Shaping a minibinder for a HutD-family protein

The target is a HutD-family protein from Sphingomonadaceae, possibly a single domain of it.

Target sequence: MSIVRTIRHRDCAEVPWKNGGGTTRGIAAFPPGATIDDFLWRISMARVAADGPFSRFDGIDRVLTVIEGVLELRSADGVTILDSASPPFGFNGEAAIAGRPRGGAAIDLNVMVRRGSYQAKVVRMGAGDIAVPRGTSFLCALAPQRIADATLALWDCAEIAADVTATAEALHIDMTIDR

Starting binder: DEEDRYRFRVRPADLTSPEARAALARLLERSGNPPFDPGAEEQEFYLTVDEYLDFAAKNPGLDAAALYNDYDQ

Predicted complex (target, then binder):
Amino acid sequence: MSIVRTIRHRDCAEVPWKNGGGTTRGIAAFPPGATIDDFLWRISMARVAADGPFSRFDGIDRVLTVIEGVLELRSADGVTILDSASPPFGFNGEAAIAGRPRGGAAIDLNVMVRRGSYQAKVVRMGAGDIAVPRGTSFLCALAPQRIADATLALWDCAEIAADVTATAEALHIDMTIDR
Amino acid sequence: DEEDRYRFRVRPADLTSPEARAALARLLERSGNPPFDPGAEEQEFYLTVDEYLDFAAKNPGLDAAALYNDYDQ
Repeated sequence: MSIVRTIRHRDCAEVPWKNGGGTTRGIAAFPPGATIDDFLWRISMARVAADGPFSRFDGIDRVLTVIEGVLELRSADGVTILDSASPPFGFNGEAAIAGRPRGGAAIDLNVMVRRGSYQAKVVRMGAGDIAVPRGTSFLCALAPQRIADATLALWDCAEIAADVTATAEALHIDMTIDR
Repeated sequence: DEEDRYRFRVRPADLTSPEARAALARLLERSGNPPFDPGAEEQEFYLTVDEYLDFAAKNPGLDAAALYNDYDQ
């Protein structure tokens, strides 16, 4: 069975940030029921509507992928500008970084893994590309598409257990145990 | 100058070095926040992005990880 489960974007609760500058949708986390304080890995999507410093996550490796709009990231080391063509951007959760959406709100997909427990690899896929699961894997649709026997709307995700061909733009998220 | 300011929190017990405590005390004074209170369970203060990033740049070996904020990204 290629598809373990499908996670519909519309079914993910959109939770506003306390400061009102954006929202976060949790997509999946491990172990099941894990919180922001005790996950081993976590996938989420954020809508960033205002400037501000990122929360810090000690002991966490992060990969941030902009899927809509333009997000400026400022750090002590300089400025990185990410858009929907930019490669996934990896950084340590301890880093002091501020985000600034440019020209309107930006949307990004975040993968976070506990350092020493998991490693994450995030790859942009086009139609015809094969996602090969090496660990716990997800394929997230960046355009409506059918993969194996599942139909994914924009930003729906599928957990995959076998090789799956993307039929449009997608992200392959692969989380392997760090041993 | 009307720069946006963002809420940060610290648990003073999480700042394990005198250097980190002194650096935060200077930051709070310069940024117009209440003085650092080492006896508080949690202390709230407000910084601009520039103040925060400058602090991080000048204190790379310090336990700045103790600072928390409300931007849930």

All structures and effects here are computed rather than measured, with each effect drawn from a comparison of predicted interfaces.

Is Y6F+Q73E an upgrade over the starting binder? Yes, a predicted upgrade, and it becomes the baseline. In the binder's first strand, F6 loses a hydrogen bond but still packs on target D51, G52 and P53. At the binder's C-terminus, Q73 lay against target W17 and F54, whereas E73 forms a salt bridge with target R42 and a hydrogen bond with S44. Pairing opposite charges plausibly helps, though neither swap is tested alone.

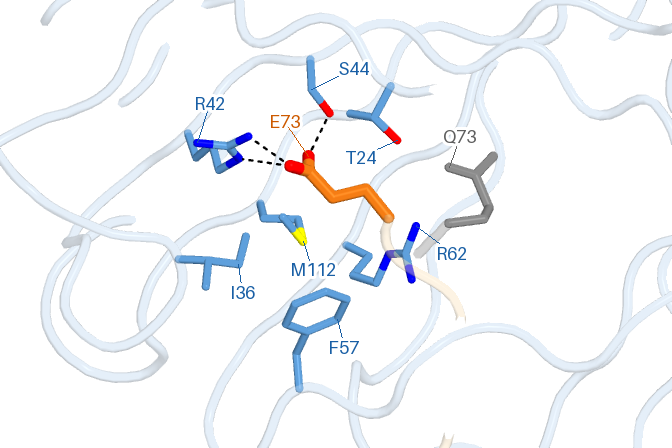
Q73E near target T24, R42, S44 and R62, with the old side chain gray, the new one orange and target residues blue. Dashes in these pictures mark polar contacts in a single prediction; only those that persist from model to model count as bonds in the text.

How does binding fare with F6I+L53A? It is predicted to be badly impaired, and the baseline stays. Binder F6 covered target D51 to P53, while L53, in the binder's second helix, rested on target R74, S75 and A96. Shrinking both may remove too much packing, but the candidate has no reliable placement to inspect.

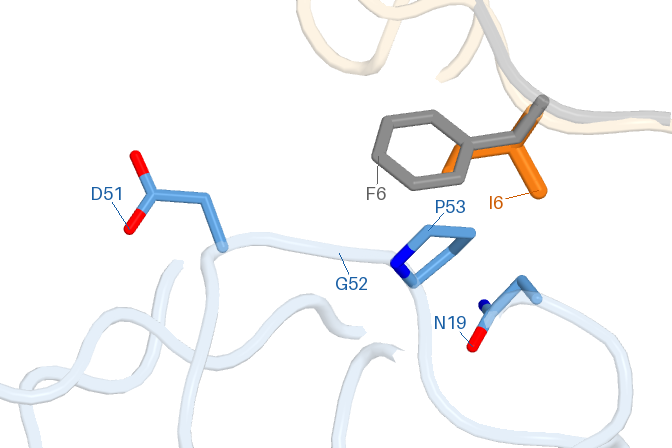
F6I laid onto the baseline's pose, beside target N19, D51, G52 and P53.

Is A65R+D72Y a help, a hindrance or neither? A large predicted help, and both swaps join the baseline. Binder loop position 65 only grazes the target before and after. Like the aspartate it replaces, binder Y72 packs on target W17 and hydrogen-bonds through its backbone to S55. Binder Y52 and L62 also gain hydrogen bonds to target R56. An aromatic ring may suit the tryptophan better than a charge does, but the credit cannot be divided.

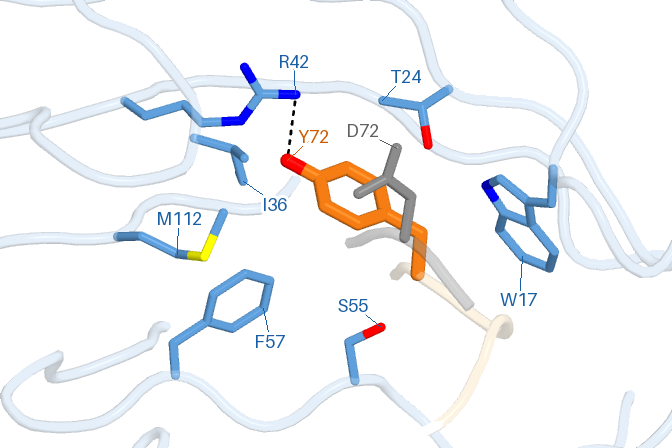
D72Y among target W17, I36, S55 and F57.

Does Y71R+Y72F upgrade the baseline? No, it is a steep predicted downgrade. In the binder's tail, position 71 trades packing on target W17 for a salt bridge with target D37, while F72 stays on W17 without a hydroxyl. Binder Y52 and L62 lose their bonds to target R56. The new charge pair apparently cannot make up for these losses.

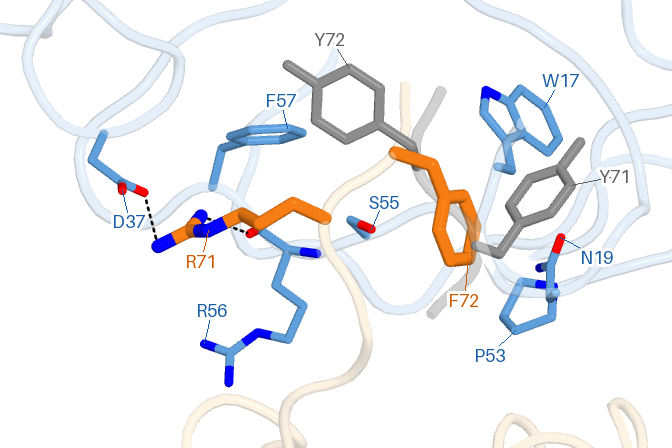
Y71R+Y72F with target W17, N19, D37 and S55.

What happens to binding with D70Y+Y72L? The prediction is severe impairment. Binder Y70 packs on target K18, as the aspartate did, but offers no negative charge to that lysine. Binder L72 makes backbone hydrogen bonds yet no longer packs on target W17. Adding a ring at 70 does not seem to replace the one at 72.

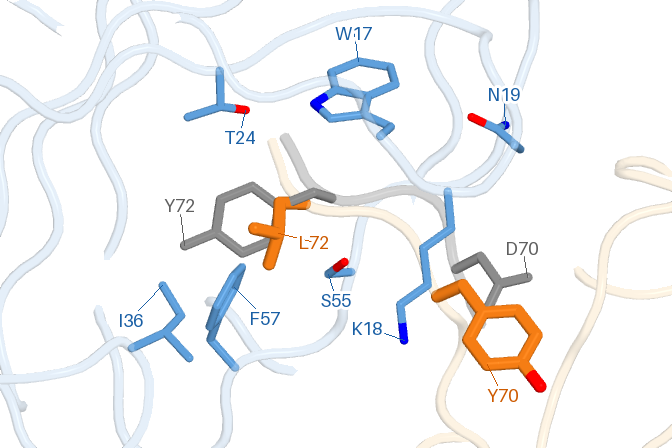
D70Y+Y72L with target W17, K18, N19 and S55.

What is the verdict on V10A? A major hindrance to predicted binding. Neither valine nor alanine at this spot in the binder's first strand keeps steady contact with the target, so the contacts do not explain it. The valine may support the binder's own fold.

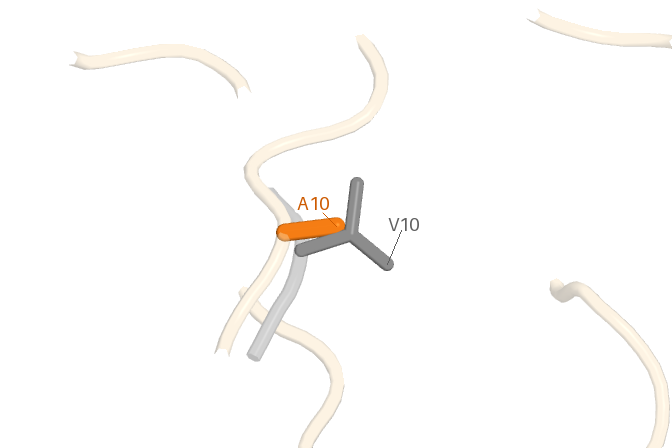
V10A, with no target residue near enough to draw.

Is V49A+E73V a step up? No, predicted binding takes a long step down, and the binder shifts position. In its second helix, V49 packed on target A98, whereas A49 touches R74. Binder V73 settles against target W17, V48 and F54, giving up the R42 salt bridge and hydrogen bonds to S44 and N110. The new hydrophobic contacts may be a poor trade for those polar ones.

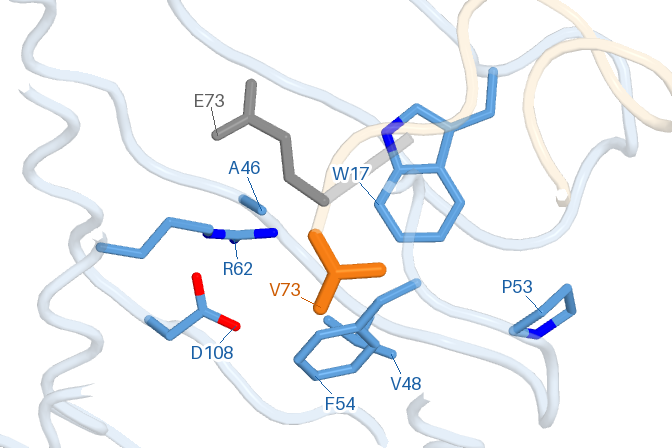
E73V among target W17, V48, F54 and R62.

How would you characterize binding after L53A+D70S? As greatly impaired in the prediction, with no dependable pose. Binder L53 packed on target R74, S75, A96 and I97, and binder D70 lay against target K18. Alanine probably cannot fill the leucine's space, although the lost charge at 70 may matter too.

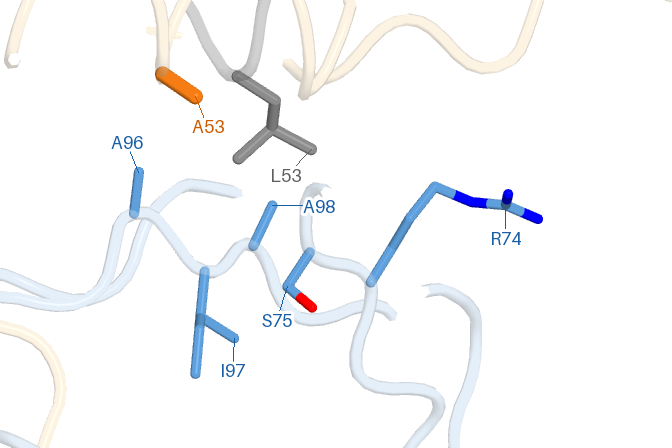
L53A facing target R74, S75, A96 and I97.

Does L53E+L67F help or hinder? It hinders heavily in the model, which finds no convincing placement. Glutamate might seem a partner for target R74, but it brings charge to where binder L53 packed on target A96 and I97. Binder loop residue L67 bonded to target R56 through its backbone, which a bulky ring could displace. Either swap could be responsible.

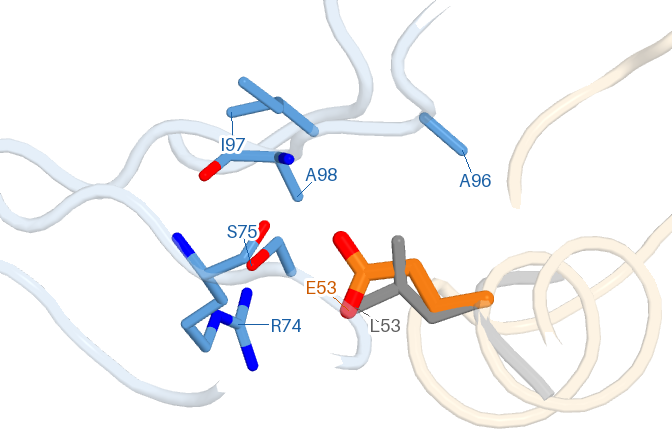
L53E laid onto the baseline's pose, near target R74, A96 and I97.

Would L67Q+E73G be an upgrade? No, a large downgrade is predicted. Binder Q67 loses the backbone bond to target R56 and merely brushes S55. With no side chain, binder G73 gives up the salt bridge to target R42 and makes only a backbone bond to N110. Both changes plausibly loosen the binder's final stretch.

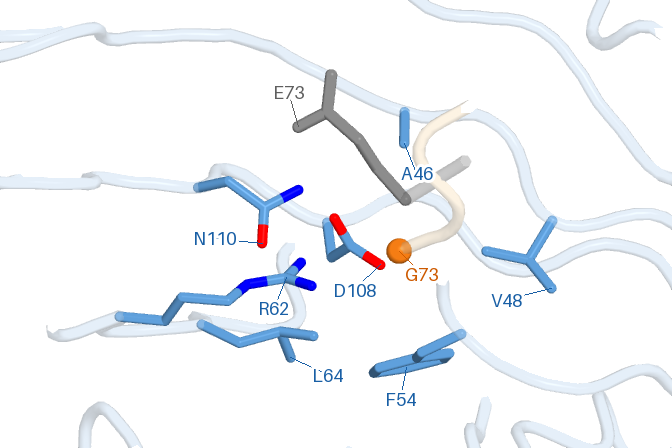
E73G near target F54, R62, D108 and N110.

What is the binding outcome of F6R+R65D? Strong predicted impairment. Binder R6 hydrogen-bonds to the backbone of target D51 and still packs on G52 and P53, but no longer on D51. Binder D65 puts a negative charge near target D58, where arginine made only glancing contact. Repulsion could help explain why binder Y52 and L67 also lose their bonds to target R56.

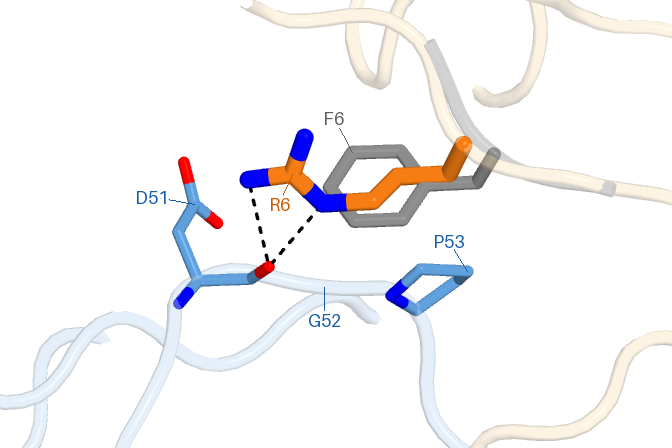
F6R beside target D51, G52 and P53.

Is D4N a help or a hindrance? A predicted help, and it is carried into the baseline. Binder D4, in a loop near the N-terminus, had no steady target contact, and N4 only skims target D51. Removing a negative charge near that aspartate may ease repulsion. Elsewhere, binder N69 regains a hydrogen bond to the backbone of target F54, and binder Y72 now reaches target G99.

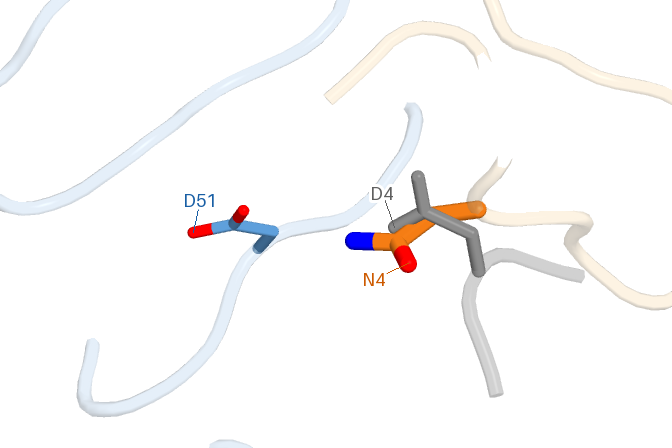
D4N next to target D51.

Does F8Y+A57R improve on the baseline? No, it is predicted to be far weaker. In the binder's first strand, Y8 packs on target P53 just as phenylalanine did. In the second helix, R57 packs on target A76, which alanine scarcely reached. These contacts do not explain the drop, though binder F6 loses touch with target D51 and binder L62 with target R56.

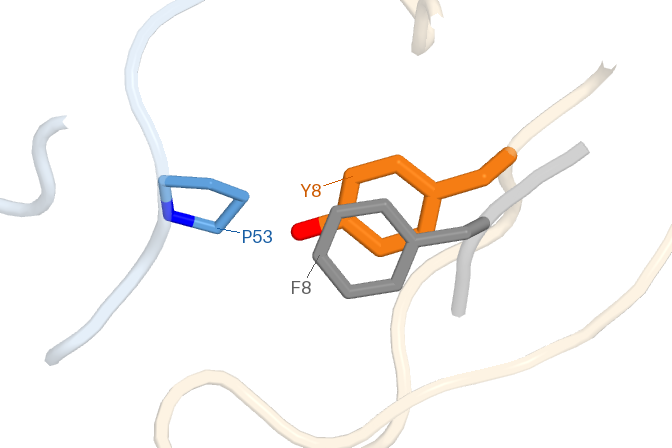
F8Y against target P53.

How does Y72L affect binding? It markedly impairs it in the prediction. In the current baseline, binder Y72 packs on target W17, V48, D51 through F54, and G99, and hydrogen-bonds to the backbones of A50 and G99. Leucine keeps the backbone bonds to target S55 but packs only on W17 and F54. This lone swap suggests that the pocket rewards tyrosine's reach and hydrogen bonding beyond simple hydrophobicity.

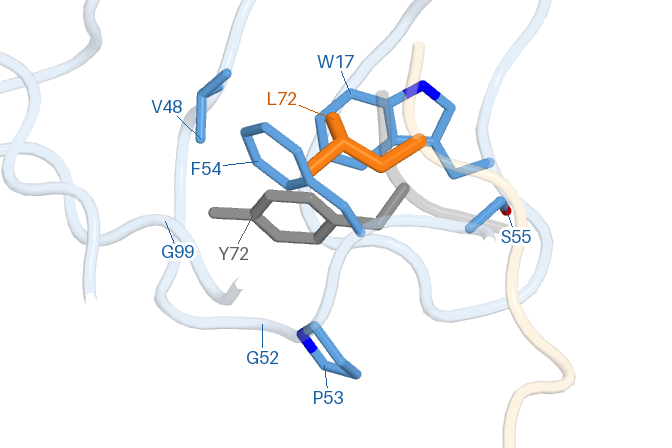
Y72L among target W17, V48, F54, S55 and G99.

Where do you come down on L53Y+Y72H? It is a serious predicted hindrance, leaving no trustworthy pose. Tyrosine may be too bulky where binder L53 met target R74, S75 and A96. Histidine at binder position 72 is shorter than tyrosine and may not span the pocket from target W17 to G99. The two effects cannot be separated.

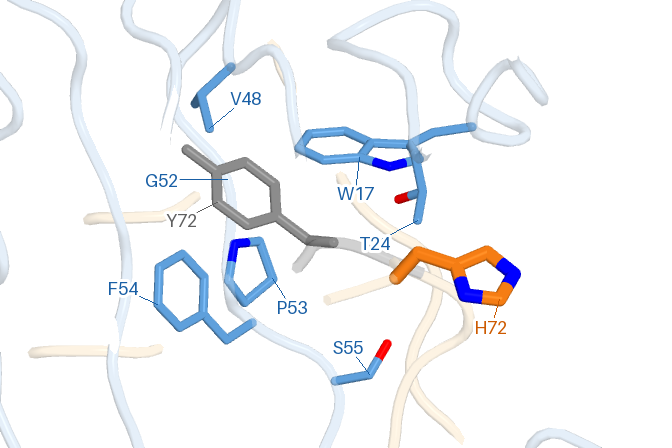
Y72H with target W17, V48, P53 and F54.

Is F6L+N69M an upgrade? No, it is a sharp predicted downgrade, and the binder's placement becomes uncertain. Leucine lacks the flat ring that binder F6 laid across target D51 to P53. In the binder's tail, N69 hydrogen-bonded to the backbone of target P53 and F54, a role that methionine's side chain is poorly equipped to fill.

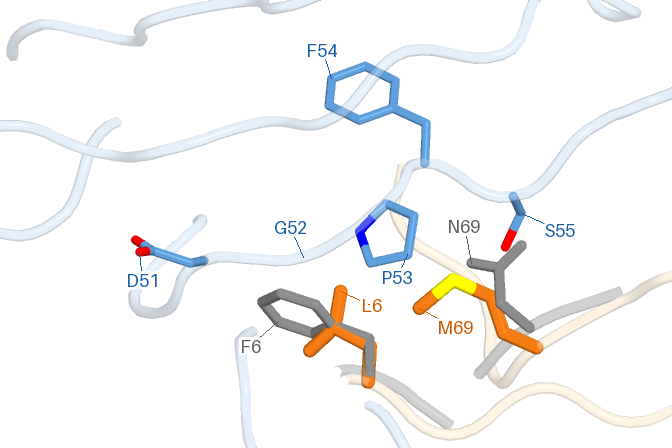
F6L+N69M laid onto the baseline's pose, along target D51 to S55.

What becomes of binding with Y52A+Y72F? It is predicted to suffer greatly. In the binder's second helix, Y52 packed on target P53 and A96, while alanine makes no lasting contact. Binder F72 retains packing on target W17 and a backbone bond to S55, but loses the rest of the pocket, including the bonds to A50 and G99. The hydroxyl may hold the ring in place, though the loss of Y52 clouds that reading.

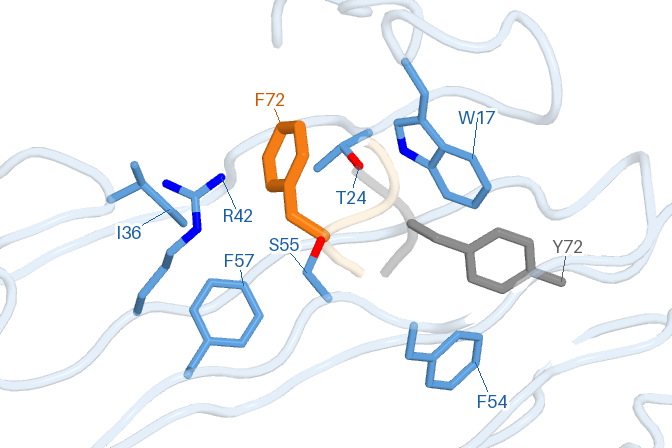
Y72F near target W17, I36, F54 and S55.

The best design overall carries D4N+Y6F+A65R+D72Y+Q73E. It has a confidently modeled interface and is predicted to bind far better than the starting binder.

Final binder: DEENRFRFRVRPADLTSPEARAALARLLERSGNPPFDPGAEEQEFYLTVDEYLDFAAKNPGLDARALYNDYYE

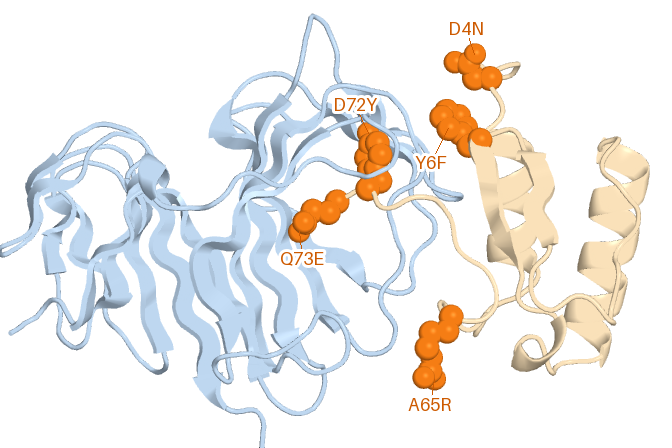
The whole final complex, with the target pale blue, the binder pale orange and side chains that differ from the start as orange spheres.

Against this target, the predictions favor a binder tail with tyrosine at 72, filling the pocket lined by target W17, V48, F54 and G99, and glutamate at 73, paired with target R42. Binder Y71 adds packing on target W17, and N69 supplies hydrogen bonds to the target backbone. They also favor aromatic rings at binder positions 6, 8 and 52 around target P53, with V49, L53 and the acidic D50 meeting the target strands that carry R74 and A98. The binder loop from 62 to 67 holds target R56, largely through backbone bonds.

The predictions argue against shrinking binder V10, replacing Y72, or placing acidic residues at binder positions 4 and 65, near target D51 and D58. Candidates that replace F6, L53 or E73 also fare poorly. Only D4N, V10A and Y72L are tested alone, so the other preferences are inferred from paired swaps and modeled contacts.